The target was thiamine-phosphate synthase from Acetobacter, or possibly one domain of it: MSDRVEQASDETTACELYLVTPVVDDGDAFLPVLERALAKLPAAAVRLRLADLPEDRLKRIVTRLRPSVQDRGVALILDSHPSLALSTGCDGVHVDAEDTATARLIVGNDLQLGAFCGTSRDLAMTAGEAGADYVSFGPFTQASEITSDAELVGWWSAVMELPAVAEVTIDAGGDYAAALRPLAKTADFLALGGDEGALSPWSDPAGALAALSGVLTTGL

The starting design was a 63-residue minibinder: MRLFSTLDLYRFMRKVGAHKDKEEYKRLKREFKEYIKEIKKEKGGLTKEEAKELFEEFWEEVR

Predicted starting complex, target first:
């Protein structure tokens, strides 16, 4: 029974956690927040969102935070800023779907390129044709549109080869596992933390981990 | 030196055509993660190059 958690290798073991930061304007201030979250949460990737600052300030933030992400085997994805992602050694960049082709030219073929697609099937297909490595859908709320959200991601999974990220806001006090499980069955990643929700992986990583019980690791 | 993340795995799978059947992709993702589990633990992570080499060995065993 010592590996009962690992025995849950069914339909939920393929879906992984993808964290989205708040808008960061100070790498030193955010660093301890980032490290506490990554110590608790088994993330495959962190998407770093940056305030509107001069490029030298942005470069310092990325450079300050990058080792805490990458040394854990977590991909560092920069929100926008494809040139900066390349020059600072990020693993990838995530851009609006309409900017996918331009971002690919800037970052070359080696960096991961994600595309924001909202709920648009057409944007996602176009982004894939333009060179995205993965697409993101959402942000979704887990309470109000779960059936249509799961249908969108399920459609993508059924007809398209590229991985999908489902970006989700977790409401406090709900049965998050029951609400999010349909998305986890179809998405390759669940993305959390980008907007203020009732439960934030940045302010309450232990609470976020508990909320994901039975969504990312069956048998919890 | 950047370490392997499972975000990289889709590219490995695509290179050999293993991404095309979604149920096979999900199964292979689980199996590869198990395949590298002890080596990754012993080394404290894998570089992207190490993970690529391990994926090639894994693929030769399962294809």

The site combined target strand residues, including E16, Q112, Y134 and F189, with loops bearing the acidic D91, D110, D133 and E161. The binder met it mainly through its N-terminal loop and first helix. All structures and binding changes described here were computed rather than measured.

The first candidate combined L3M, L7K and Y25W. The binder's L3 had rested on target G73 and its L7 on target Q112, Y134 and F189, while its Y25 had no consistent partner. Following these mutations, the binder was predicted to bind far less tightly than the starting design, and no reliable pose emerged. A charge placed against aromatic rings was a plausible cause, although the three changes could not be separated.

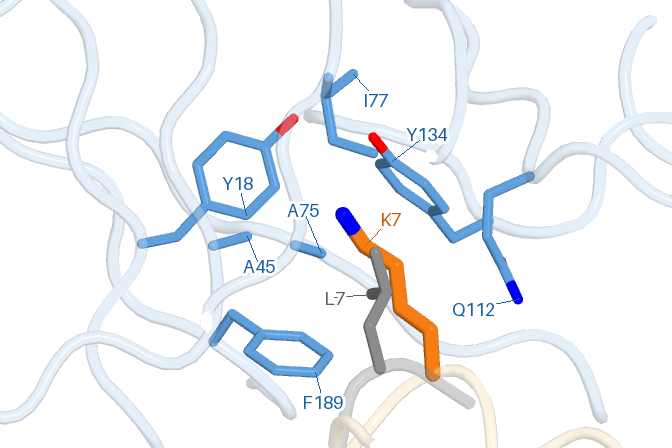
L7K laid onto the starting pose near target Q112, Y134 and F189, with the old side chain gray, the new one orange and target residues blue. Throughout, dashed lines are the polar contacts of just the one model drawn; only those that persist from model to model count as bonds in the text.

T6A removed a first-helix hydroxyl from a residue that hydrogen-bonded to target E16. The modelled complex suggested looser binding than for the starting design. Its placement was uncertain, but alanine cannot donate a side-chain hydrogen bond to a carboxylate, which probably accounted for the loss.

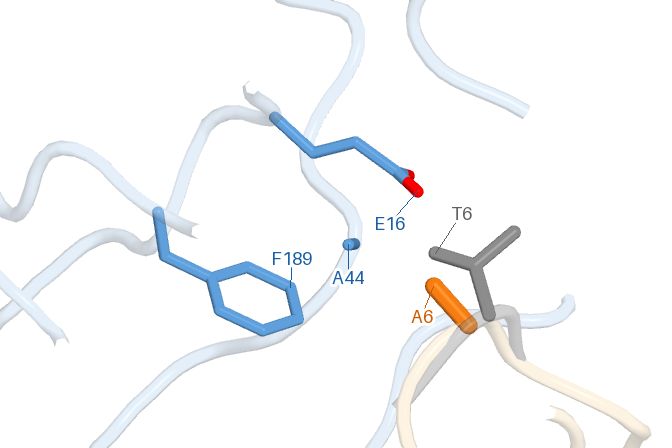
T6A beside target E16, A44 and F189.

L7W enlarged the leucine lying against target Q112, Y134 and F189. It yielded a binder expected to grip far less firmly, with no dependable pose. Since tryptophan is also hydrophobic, the likely difficulty was fitting its large, rigid ring.

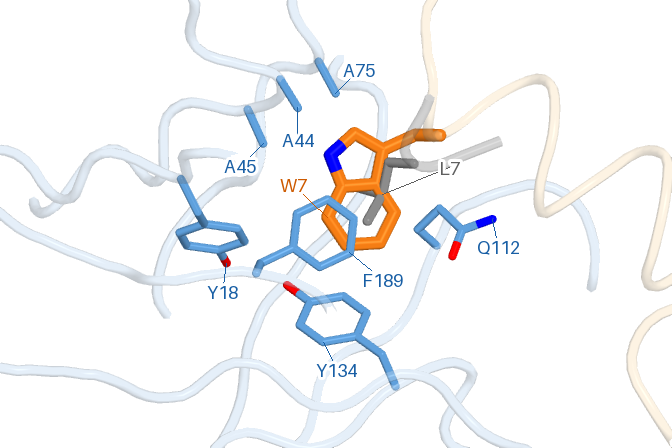
L7W among target Y18, Q112, Y134 and F189.

F4V shrank an N-terminal loop residue that had no stable contact with the target. It was predicted to make the design bind better, and the candidate became the current lead. V4 only grazed target G73, but the pose shifted: binder Y10 left target E161 and L162 for F189, and binder R14 settled on L162. Any benefit was probably indirect, arising from this reseating of the first helix.

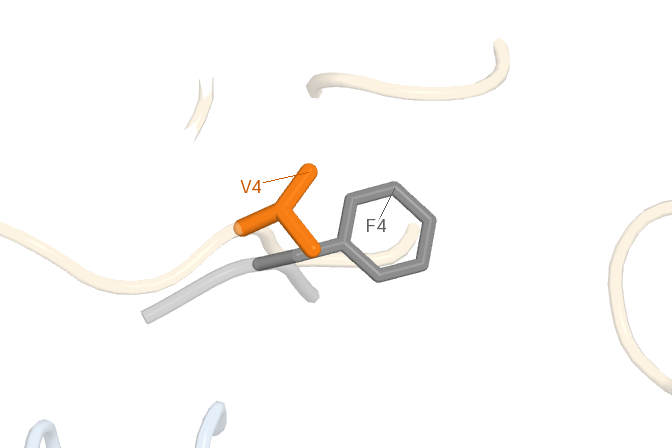
F4V, with no target residue near enough to be drawn.

R2Y, E23H and K26N were then applied together. The binder's R2 had touched target Q70, hydrogen-bonded to the C90 backbone and formed a salt bridge with D91. In the second helix, its E23 had no regular partner and its K26 just brushed target T12. Computed binding deteriorated sharply against the current lead, and the pose was unresolved. Losing the arginine's polar contacts may have contributed, but no variant tested this alone.

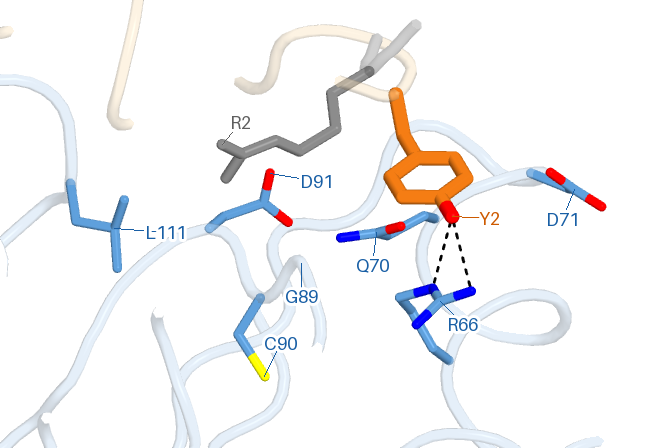
R2Y near target Q70, C90 and D91.

T6L replaced the threonine that, in the current lead, hydrogen-bonded to target E16 and lay against both E16 and F189. With this mutation, the binder was predicted to bind far less tightly and could not be placed with confidence. Leucine presumably crowded the glutamate while offering it no polar partner.

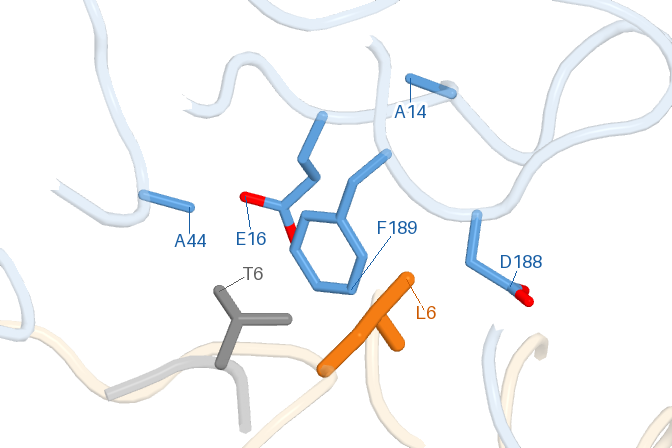
T6L beside target E16, D188 and F189.

T6F put an aromatic ring at the same contact with target E16 and F189. The model suggested much looser binding and gave no trustworthy pose. Alanine, leucine and phenylalanine all lack the hydroxyl, so its loss was the simplest common explanation, with bulk perhaps adding to the penalty.

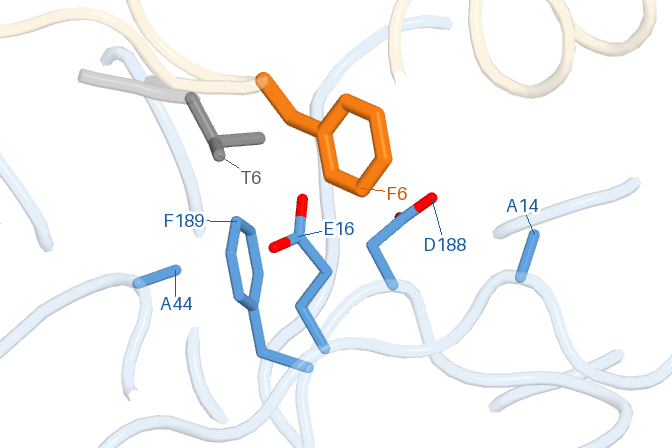
T6F beside target E16, A44 and F189.

S5T added a methyl group to the loop serine that rested on target A75. The resulting binder was expected to grip more firmly and became the current lead. T5 touched both V74 and A75 of the target, suggesting that the methyl suited this small nonpolar patch. The pose also moved: binder K22 gained a salt bridge to target D188 as binder K29 lost one, and binder R2 lost its bridge to target D91. The gain therefore need not have been purely local.

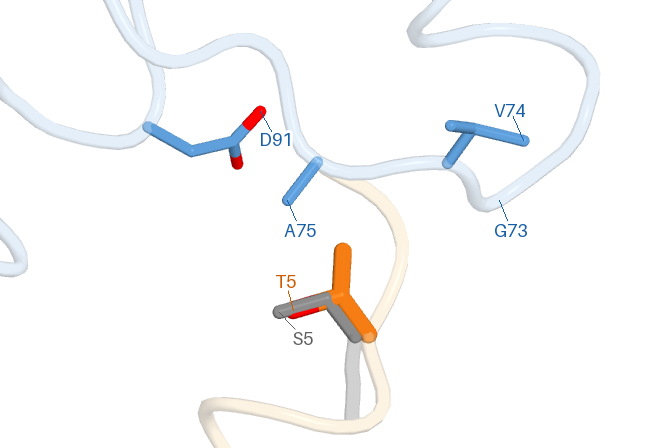
S5T near target G73, V74 and A75.

L7Q introduced a polar side chain where leucine contacted target I77, Q112, Y134 and F189 and hydrogen-bonded through its backbone to Q112. The mutation was predicted to make binding far worse, leaving no reliable pose. Glutamine is close to leucine in size, so this pocket appeared to need nonpolar character as well as a good fit.

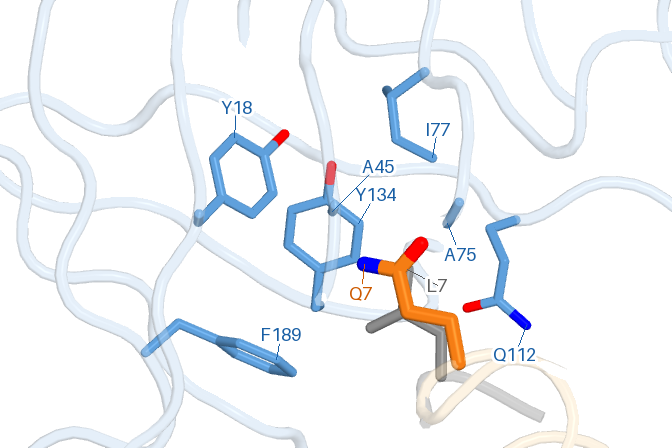
L7Q among target I77, Q112, Y134 and F189.

The next candidate combined R11K, G17A and K29R. The binder's R11 had hydrogen-bonded to the target backbone at N109, D110 and L111, touched D110 and Q112, and paired with D133, despite lying near the like-charged R104. Its G17 had no lasting contact, and its K29 engaged the target's A14 backbone and E16. Predicted binding improved, and all three mutations passed into the current lead.

K11 kept the backbone bonds and the salt bridge, A17 lay against target E161, and R29 paired with target D188. In the shifted pose, binder R2 regained its bridge to target D91 and binder Y25 bonded to the target's E161 backbone, while binder H19 and K20 left E161. Alanine may also have steadied the first helix, but no single mutation could be credited.

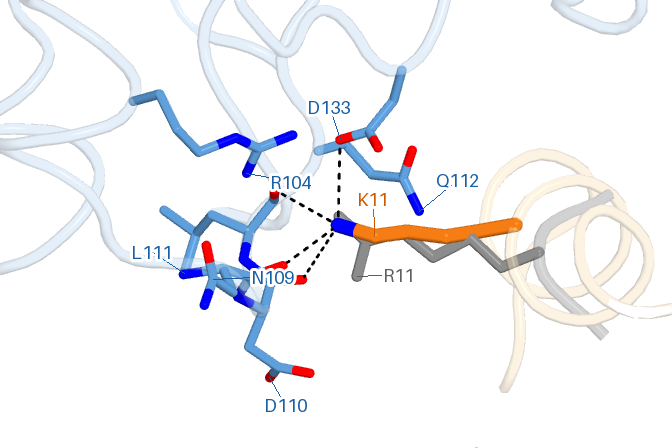
R11K near target R104, N109, D110, L111 and D133.

T6F was next combined with Y10F and A17G. The binder's T6 had bonded to target E16, its Y10 had rested on target P163 and F189, and its A17 on target E161. Following these mutations, binding was predicted to be far weaker, with no dependable pose. T6F had been similarly costly alone, so little could be inferred about the other two.

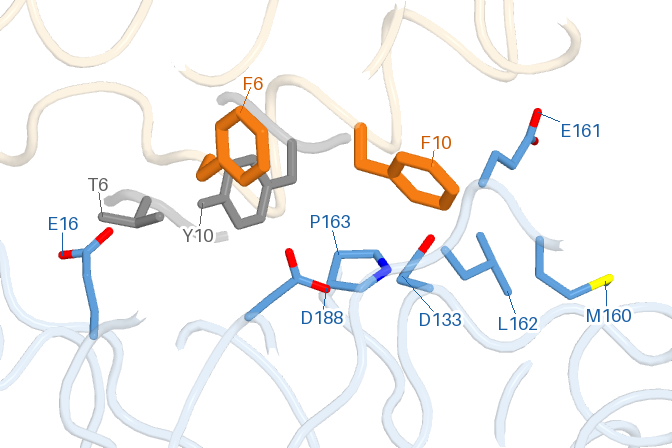
Y10F and T6F laid onto the current lead's pose near target E16, L162, P163 and D188.

R29Y replaced the second-helix arginine paired with target D188. The modelled complex suggested essentially unchanged binding, and the current lead was retained. Y29 only skimmed target E16 and binder Y25 lost its hold on target E161, but binder Y10 gained a hydrogen bond to target D188. The salt bridge seemed dispensable, perhaps because that bond compensated.

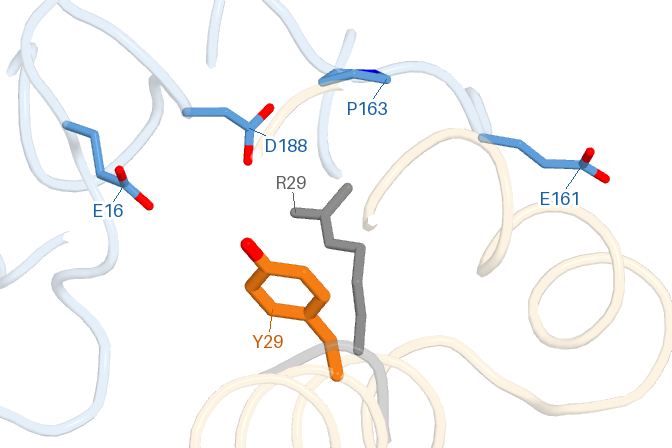
R29Y near target E16, E161 and D188.

Another candidate joined T6F with K11R and K22Y. The binder's T6 had bonded to target E16, and its K11 to target D133 and the N109–L111 backbone. Its K22 had bonded to the target's S157 and M160 backbone and touched A158. Together the mutations yielded a binder expected to grip far less firmly.

F6 lay against target E16, A44 and F189 but made no hydrogen bond. R11 kept the salt bridge while losing the bond to target L111, and Y22 kept both backbone bonds and added contact with target V159 and M160. The missing bond to target E16 was again the likeliest cause, and the extra packing apparently did not offset it.

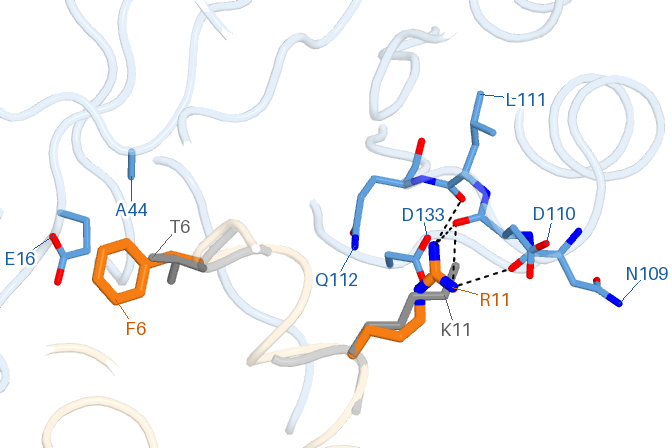
K11R and T6F near target E16, A44, D110, Q112 and D133.

L7V, Y25L and R29E altered the leucine in the target's I77, Y134 and F189 pocket, the tyrosine bonded to the target's E161 backbone, and the arginine paired with target D188. They were predicted to make the design bind far worse, and its placement was uncertain. Valine may have underfilled the pocket and glutamate may have repelled target D188, but neither effect was isolated.

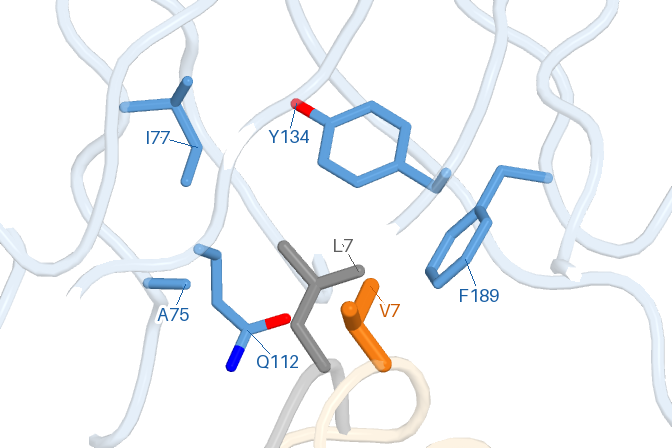
L7V among target I77, Q112, Y134 and F189.

K37T shortened a second-helix lysine that only just reached target G219. Computed binding held steady, and the mutation was not kept. T37 made no persistent contact, consistent with a position at the margin of the interface.

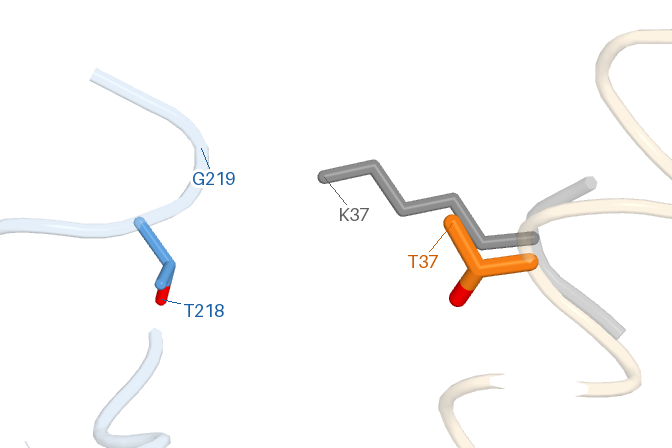
K37T near target T218 and G219.

Y10W enlarged the aromatic residue resting on target P163 and F189. The binder was then predicted to bind about as tightly as the current lead, which was retained. W10 touched the same two residues, suggesting that this surface accepted a larger ring without rewarding it.

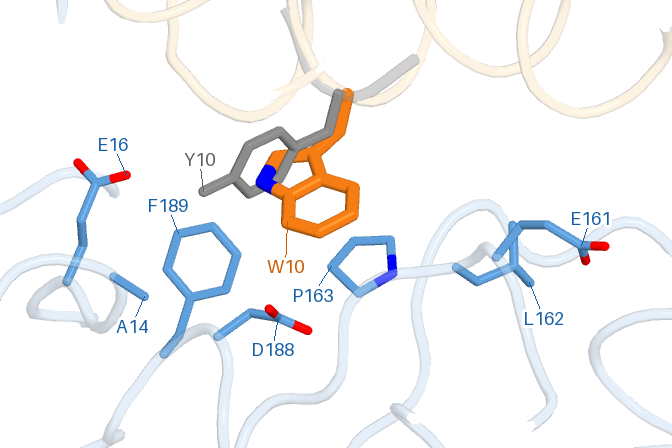
Y10W near target L162, P163 and F189.

The best design overall carried F4V, S5T, R11K, G17A and K29R. It had a confidently modelled interface and was predicted to bind far better than the starting design: MRLVTTLDLYKFMRKVAAHKDKEEYKRLRREFKEYIKEIKKEKGGLTKEEAKELFEEFWEEVR

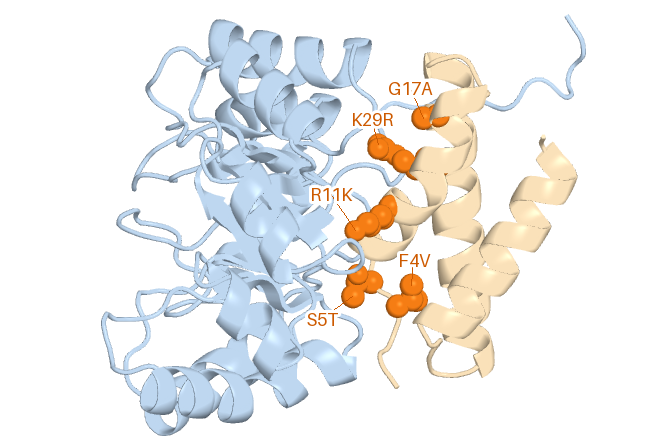
The final complex, with the target pale blue, the binder pale orange and side chains that differ from the start shown as orange spheres.

The predictions for this target favored two anchors in the binder's first helix: T6, small and able to hydrogen-bond to target E16, and L7, nonpolar and sized for the pocket of target I77, Q112, Y134 and F189. Beside them, position 10 accepted tyrosine or tryptophan against target P163 and F189, and the preceding loop did better with the compact, branched V4 and T5.

Around this core, the favored design set basic residues against target acids, with binder R2 at D91 and binder K11 and R14 at D133. Its A17, K22 and Y25 met the target's S157–E161 stretch, although none of these supporting contacts was tested alone. Binder positions 29 and 37 tolerated the neutral replacements tried. The changes to avoid, according to the predictions, were removing the hydroxyl at position 6, especially for a bulky hydrophobe, and placing a polar or oversized side chain at position 7.